Mutating an antibody Fv against pyridoxamine 5'-phosphate oxidase

The starting design was an antibody Fv that sat with all six CDRs against a pyridoxamine 5'-phosphate oxidase from Bacillota. Each mutation's effect was inferred from predicted complexes, so structures and outcomes alike were computed, not measured.

Target: MDEVLKFLTDNKVFYLATVNGDAPALRPFGFAMKYNNKLYFCTANTKNVYKQLKANPKMQISATSPEGKWLRLNGKAVFNTSKESQEAVLNTMPMLKNMYTVGDPTFETFYIDQADATFYDMQGNSHNVKF

Starting design: VH: EVQLVESGGGLIQPGGSLRLSCVVSGFTISSYKMSWIRQAPGKGLEWVSVILRGGKTYYADSVKGRFTISRDSSQNTLYLQMNSLRAEDTAVYYCARVINGLDAWGQGTLVTVSS VL: DIQMTQSPSPLSASVGDRVTITCQASQDILDDLNWYQQKPGKAPKLLIHDQEPHDAGVPSRFSGSGSGTDFTFTISSLQPEDIATYYCQQSYNNPLTFGGGTKVEIK

Folding the sequences together gives this model.
């Protein structure tokens, strides 16, 4: 988990894929944190990514580094929002306080469950982490 | 159905004060972020202020210190207190609900600051 | 503050033309960009949020695309009722700044 978190945060923007009916949907994300020994993300429950993950929790993340290394992360989204998790998000990325406050009913946090991460380099090497 | 109705605009001299009101129906005002946007005659849209669900407020630099956004949940009403008005504050003022952007707008109320 | 640069302004096109309006952000805003239509004398109307139509009532000829700093709004086949000014707005961080607008006219 820590290696995945470091890769996502070092490379700032990563892409999160969801199932939208019978089609894929993809958007950029810019936040990840470790909270209660899980890899957490955030969104608003008014966004399409939330609605799609609630209908089908299967998700994939991809991210790249400037050196051409890249990550593929599969898993399932589990929404687990509390005032404590919201506060943890805002403490981790204080810029989000410009958009959200603790207790905002639209502010959602979720973690990835059954995570299966593979790291690749440009030489054809890879390694796998599960959590 | 969602409705937002602004009022309180008018003609005022520079240095004066006005309070704009926005009465909302079809939703509870305290459950959403609420914003004021203005548009000077013949010009583009300018974001003015927002109040978050928890009550935290933000302002454009051009109005900071002079304007105050507030709400009254019992009256389902958003307010904009405008002090020390300047000619460049002349605009139509819209209130709007913020969900995935400004999803619902009022009709606007005109504020004219002129001597 | 995040500056939004919108082009072209103004734009003239014929009925049936494909119309393209661009919006550039001064920093990466992920996909947090919205498009509004404003007809003369009316309040703006949200058409596109986060590159998706706001609701089922938005005509299919309107679409948005892009992420990061470069965004495009497209009218696939311009109709007479599409005469309006179109605005982009970033929703990534307060203040939620607008582009300067693009007035679309029929030539």
């Amino acid at each position: 988990m820590d290696e995945v978190l470091k890769f996502l945060t070092d490379n700032k923007v990563f892409y999160l894929a969801t199932v939208n009916g019978d089609a894929p949907a993809l958007r950029p994300f810019g936040f990840a944190m470790k909270y209660n020994n899980k890899l957490y993300f955030c969104t608003a429950n008014t966004k399409n990514v939330y609605k799609q993950l609630k209908a089908n929790p299967k998700m994939q993340i991809s991210a790249t580094s400037p050196e051409g290394k890249w990550l593929r992360l599969n898993g399932k989204a589990v929404f687990n929002t509390s005032k404590e998790s919201q506060e943890a998000v805002l403490n981790t990325m204080p810029m989000l306080k410009n958009m959200y406050t603790v207790g905002d009913p639209t502010f959602e946090t979720f973690y990835i469950d059954q995570a299966d991460a593979t790291f690749y380099d440009m030489q054809g090497n890879s390694h796998n982490v599960k959590f | 159905e969602v409705q937002l109705v602004e009022s309180g605009g008018g003609l005022i001299q520079p240095g004066g004060s006005l309070r704009l009101s926005c009465v909302v129906s079809g939703f509870t005002i305290s459950s959403y972020k609420m914003s004021w946007i203005r548009q000077a005659p013949g010009k583009g849209l300018e974001w003015v202020s927002v109040i978050l669900r928890g009550g935290k407020t933000y302002y454009a630099d051009s109005v900071k210190g002079r304007f105050t956004i507030s709400r009254d949940s019992s009256q389902n009403t958003l307010y904009l207190q405008m002090n020390s008005l300047r000619a460049e504050d002349t605009a139509v003022y819209y209130c709007a609900r913020v969900i995935n952007g400004l999803d619902a707008w009022g009709q606007g109320t005109l504020v004219t600051v002129s001597s | 503050d995040i500056q939004m640069t919108q082009s072209p302004s103004p734009l003239s096109a014929s009925v049936g033309d494909r119309v393209t309006i661009t919006c550039q952000a001064s920093q990466d805003i992920l996909d947090d960009l919205n498009w509004y239509q404003q007809k003369p004398g009316k309040a703006p109307k949200l058409l596109i949020h986060d590159q998706e139509p706001h609701d089922a009532g938005v005509p299919s000829r309107f679409s948005g695309s892009g992420s990061g700093t470069d965004f495009t709004f497209t009218i696939s086949s311009l109709q007479p009722e599409d005469i309006a000014t179109y605005y982009c707005q970033q929703s990534y961080n307060n203040p939620l700044t607008f582009g300067g607008g693009t007035k679309v006219e029929i030539k």

Numbering runs sequentially along each chain, and antibody residues are marked heavy or light. Heavy I99 and N100 lay against target T46, while light D32 and D50 formed salt bridges with target K47. Light L30 covered target V13, P28 and F29. CDR-L3, heavy K33 and heavy Y58 met the target's helical residues M95, K97, N98 and M99, and heavy R53 reached target P105. Each mutant was built on, and compared with, the best design so far: the baseline.

With light D50->L + light Y92->L, predicted binding dropped sharply. The mutations removed a salt bridge to target K47 and an aromatic ring from target M95. The mutant could not be placed reliably, so any cost of the lost charge pair was only an inference.

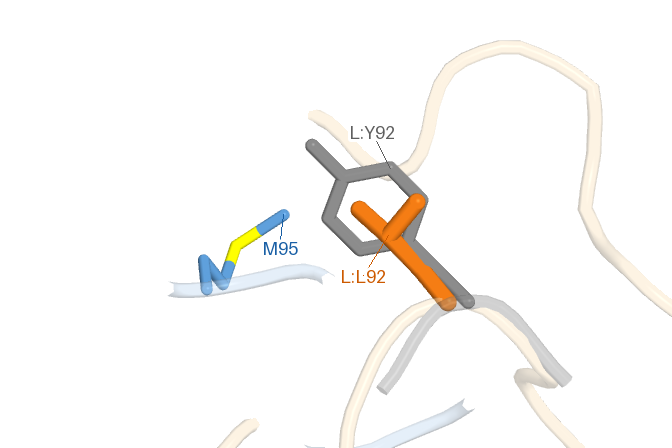
Light Y92->L by target M95, overlaid on the baseline pose, with the old side chain gray, the new one orange and target residues blue. Throughout, dashed lines are the polar contacts of just the one model drawn; only those that persist from model to model count as bonds in the text.

In the heavy L52->Q + heavy Y58->S mutant, the modelled interaction was weakened. Heavy Y58 had rested on target N98 and hydrogen-bonded to the backbone of target K97 and N98, whereas serine made no lasting contact. New bonds to that backbone from heavy Q52 and K56 apparently did not compensate.

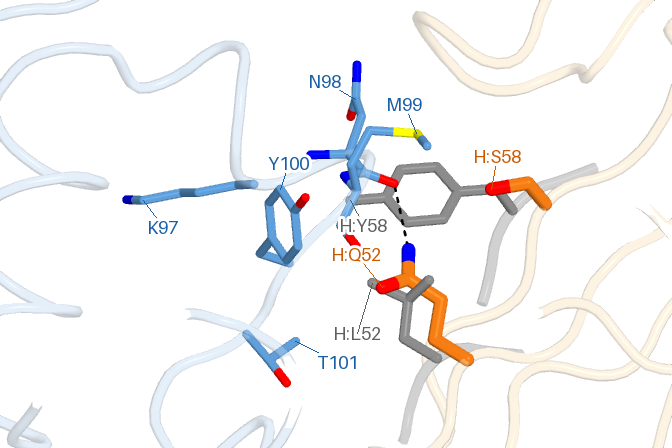
Heavy L52->Q + heavy Y58->S beside target K97 through T101.

Heavy I99->M + light E52->D was predicted to weaken binding greatly. The isoleucine in CDR-H3 had pressed against target T46, while the glutamate in CDR-L2 only grazed target N48. Both changes were chemically mild, and no dependable pose emerged to explain the loss.

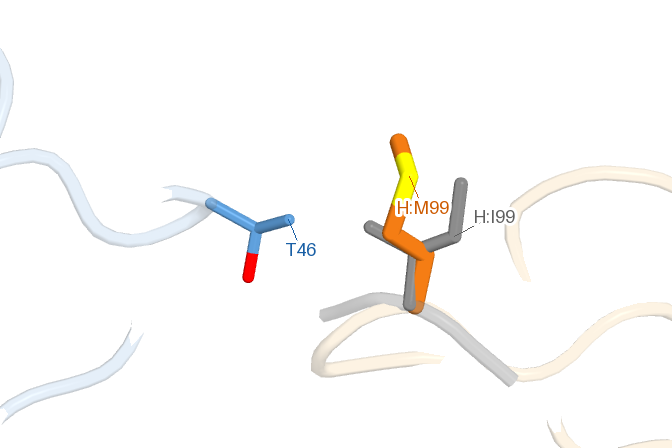
Heavy I99->M beside target T46.

The calculations indicated that heavy N100->R + light Y92->R strongly disfavored complex formation. Heavy N100 had hydrogen-bonded to both the backbone and side chain of target T46. Long, charged arginines plausibly suited neither that site nor the nonpolar target M95, though the mutant's placement was uncertain.

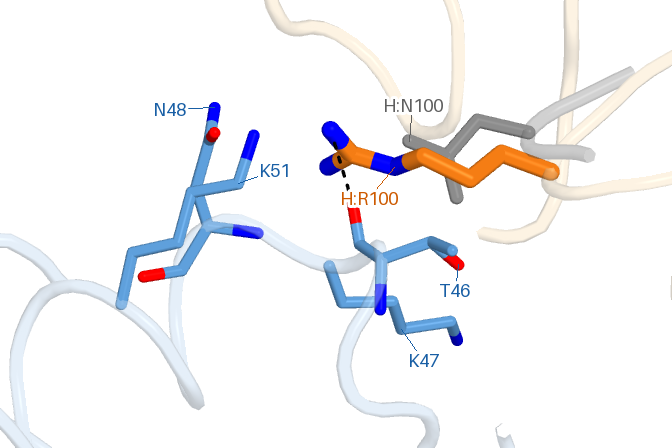
Heavy N100->R with target T46, K47, N48 and K51.

For light L30->I + light L96->R, predicted binding deteriorated badly versus the baseline. The first mutation altered the side-chain branching over target V13, P28 and F29, and the second put a charge where leucine had met target M99. The charge seemed the likelier problem, but no trustworthy pose was available to check.

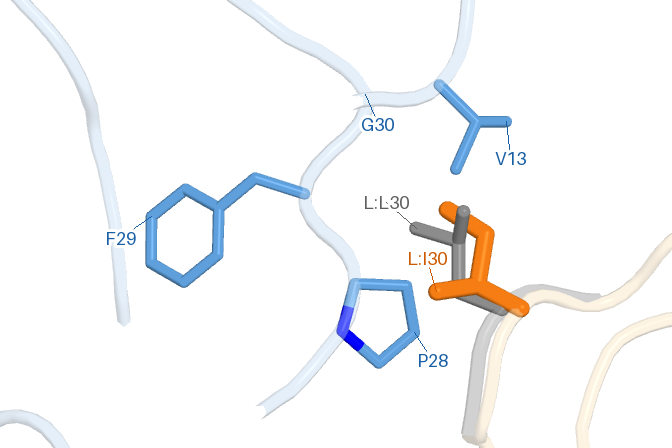
Light L30->I overlaid on the baseline pose, with target V13, P28, F29 and G30.

Given heavy N100->I + light Y92->R, computed binding fell steeply. An isoleucine side chain could not hydrogen-bond to target T46, and arginine again replaced the ring on target M95. The pose was unresolved, and the two effects could not be separated.

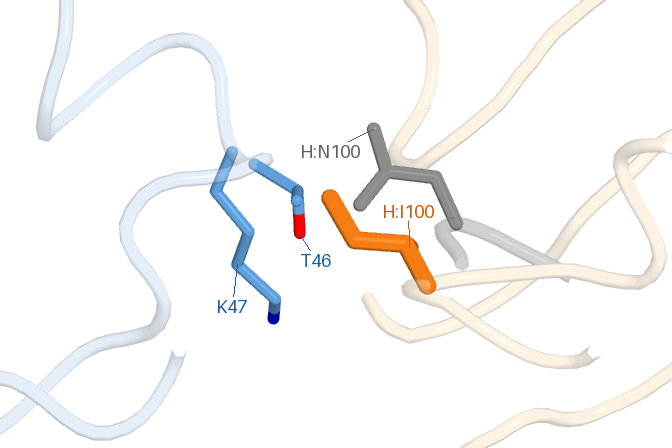
Heavy N100->I with target T46 and K47.

In the heavy G54->D + light Y92->F mutant, the predicted interaction was strengthened. Glycine in CDR-H2 had hardly reached target T101, whereas aspartate lay against it and formed a hydrogen bond. Phenylalanine stayed on target M95, suggesting that this contact did not need the tyrosine hydroxyl. Either could have helped, and both entered the baseline.

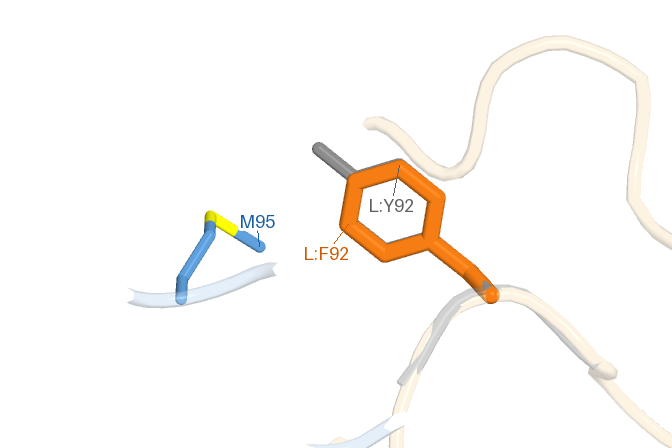
Light Y92->F beside target M95.

Heavy R53->Y + heavy Y58->R was predicted to strengthen binding. Heavy Y53 extended a contact with target P105 across G103 and D104, as a broad ring can along a loop. Heavy R58 kept the bond to the target K97 backbone and added one to target N98. Elsewhere, heavy K33 gained a salt bridge to target D104, and the light N94 backbone bonded to target N98. Both mutations were carried forward.

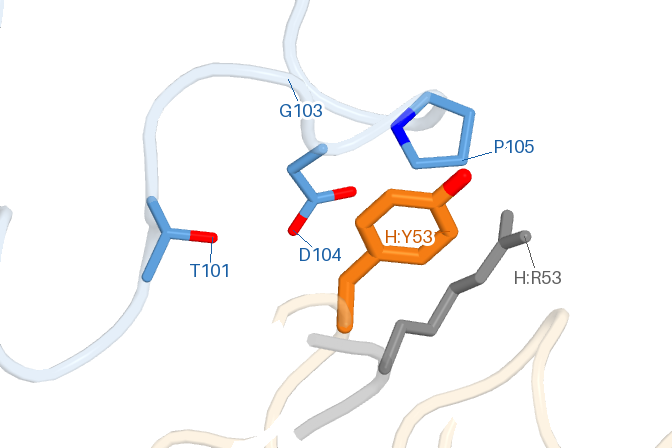
Heavy R53->Y with target T101, G103, D104 and P105.

By calculation, heavy N100->Y + light F92->I disfavored the complex. The tyrosine traded asparagine's hydrogen bonds to target T46 for bonding and contact with target K47. The isoleucine left target M95 and merely brushed target M99, so two established contacts went together.

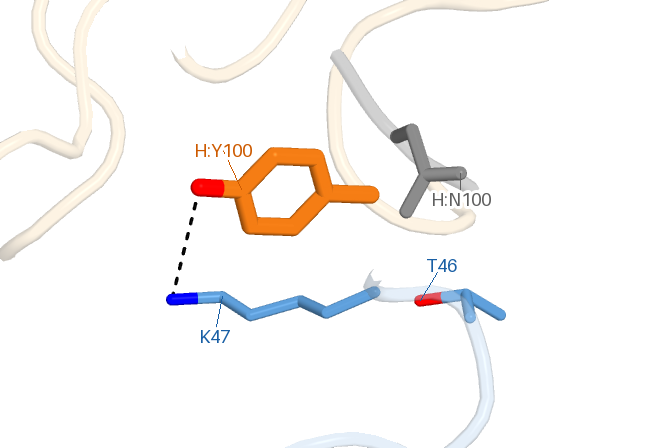
Heavy N100->Y with target T46 and K47.

For heavy K56->S + light N94->L, predicted binding improved over the baseline. Heavy position 56 remained at the fringe of target T101. Light L94 gave up hydrogen bonds to target N98 but nestled against both N98 and M99, suggesting that nonpolar coverage suited this helix. Heavy K33 also closed onto target M99, and light N93 onto target M95, while heavy R58 let go of target N98 and light L96 of target M99. This mutant became the baseline.

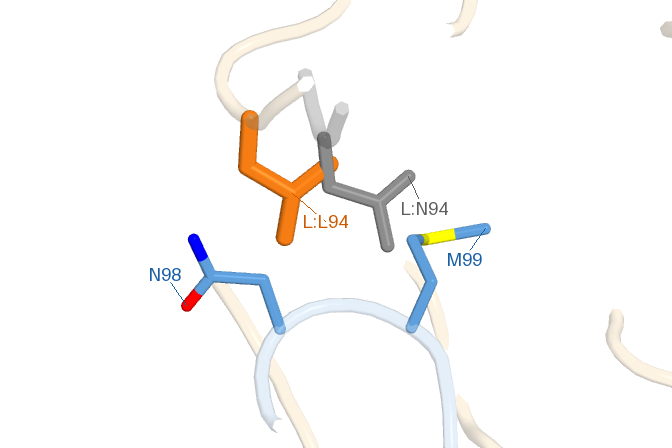
Light N94->L with target N98 and M99.

With heavy L52->A + heavy Y53->L, expected binding dropped. Heavy L52 by now rested on target M99, which alanine failed to hold, and heavy K33 lost its packing there too. Heavy L53 retained target P105 but not G103 or D104. Both side chains were probably too small.

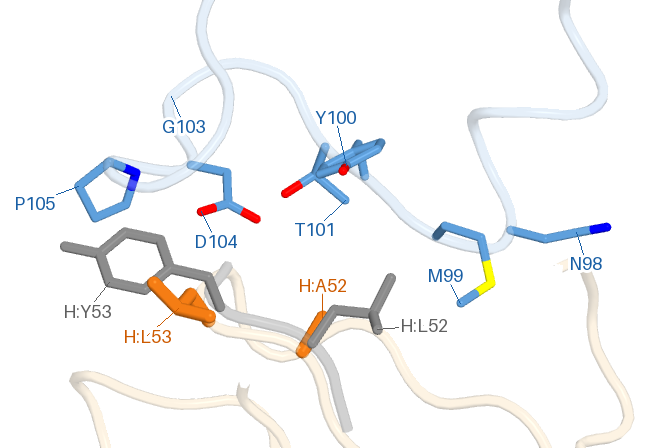
Heavy L52->A + heavy Y53->L with target N98 through T101 and G103 through P105.

In the heavy L52->P + light L94->F mutant, the modelled interaction was much weaker. Phenylalanine still covered target N98 and M99, but proline made no stable contact and may have distorted CDR-H2. Heavy K33 lost its packing on target M99, as did light N93 on target M95. Added hydrogen bonds to target N98 did not rescue the mutant.

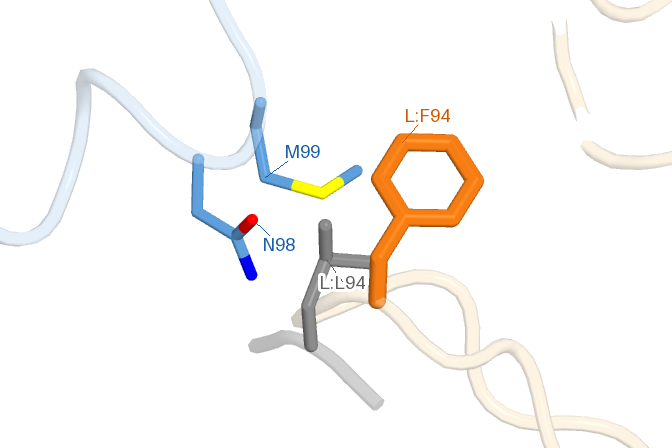
Light L94->F with target N98 and M99.

Heavy K33->H + heavy N100->Q was predicted to weaken binding severely. Histidine in CDR-H1 kept the bond to the target M99 backbone, but lost the packing there and reduced the salt bridge with target D104 to a hydrogen bond. Glutamine, one methylene longer than asparagine, left target T46 for target A44 and Y100. Charge and length both seemed to matter.

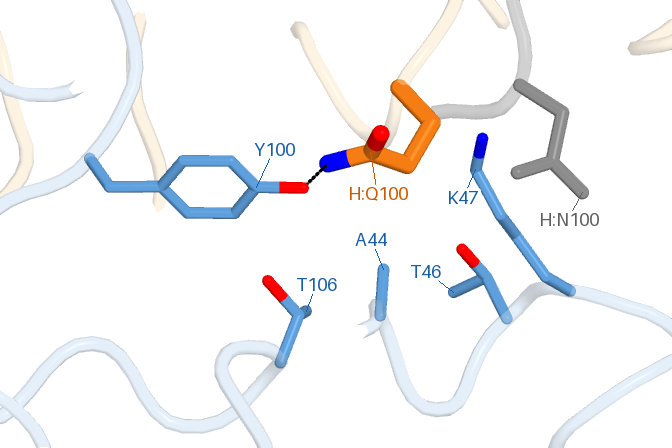
Heavy N100->Q with target A44, T46, K47, Y100 and T106.

The calculations indicated that heavy L52->Y + light D50->E disfavored complex formation. The local contacts did not explain it: tyrosine lay across target N98, M99 and T101 and bonded to the N98 backbone, while glutamate kept the salt bridge to target K47. The cost may have fallen elsewhere, since heavy K33 lost its salt bridge to target D104 and packing on target M99, and light E52 lost a hydrogen bond to target N48.

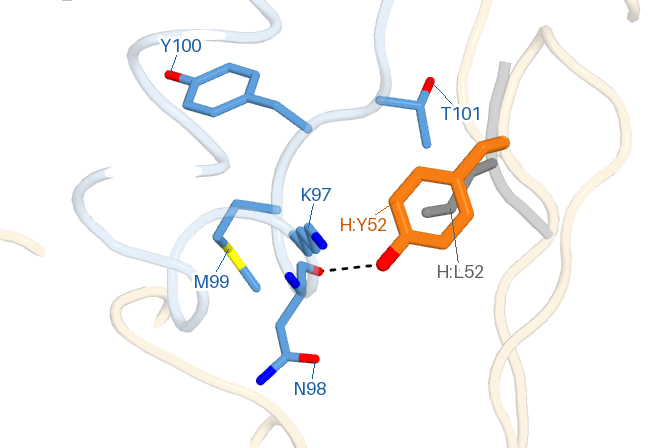
Heavy L52->Y beside target K97 through T101.

For heavy L52->Q + light L30->W, predicted binding fell far below the baseline. Glutamine shifted from target M99 to T101, and heavy K33 again lost its packing and salt bridge. Tryptophan touched target P28 and G30 but gave up V13 and F29, perhaps being too bulky to sit as leucine had.

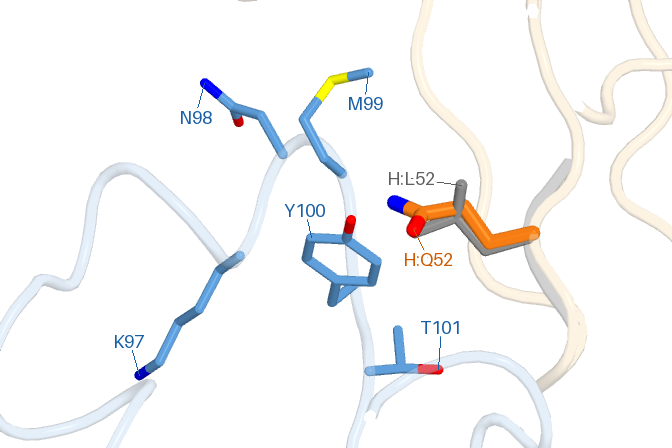
Heavy L52->Q beside target K97 through T101.

The best design carried heavy R53->Y + heavy G54->D + heavy K56->S + heavy Y58->R + light Y92->F + light N94->L. It was predicted to bind far better than the start, with a confidently modelled interface.

Final design: VH: EVQLVESGGGLIQPGGSLRLSCVVSGFTISSYKMSWIRQAPGKGLEWVSVILYDGSTRYADSVKGRFTISRDSSQNTLYLQMNSLRAEDTAVYYCARVINGLDAWGQGTLVTVSS VL: DIQMTQSPSPLSASVGDRVTITCQASQDILDDLNWYQQKPGKAPKLLIHDQEPHDAGVPSRFSGSGSGTDFTFTISSLQPEDIATYYCQQSFNLPLTFGGGTKVEIK

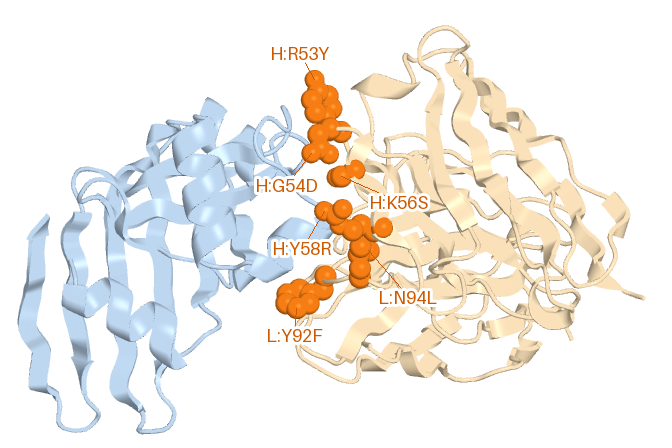
The final complex, with the target pale blue, the antibody pale orange and the mutated side chains as orange spheres.

Because mutations came in pairs, the preference at any one position remained an inference. On the target's M95 to M99 helical stretch, the predictions favored nonpolar coverage from an aromatic at light 92 and leucines at light 94 and heavy 52, with heavy R58 reaching the target K97 backbone. Along the target's T101 to P105 loop, they favored tyrosine at heavy 53, aspartate at heavy 54 and a lysine at heavy 33 to pair with target D104.

They also favored keeping heavy I99 and the short amide of heavy N100 on target T46, light D32 and D50 around target K47, and light L30 over target V13, P28 and F29. The changes to avoid, by these predictions, were arginine against the target's methionines, any of the tested replacements for heavy L52 or N100, and larger side chains that gained contacts while displacing established ones.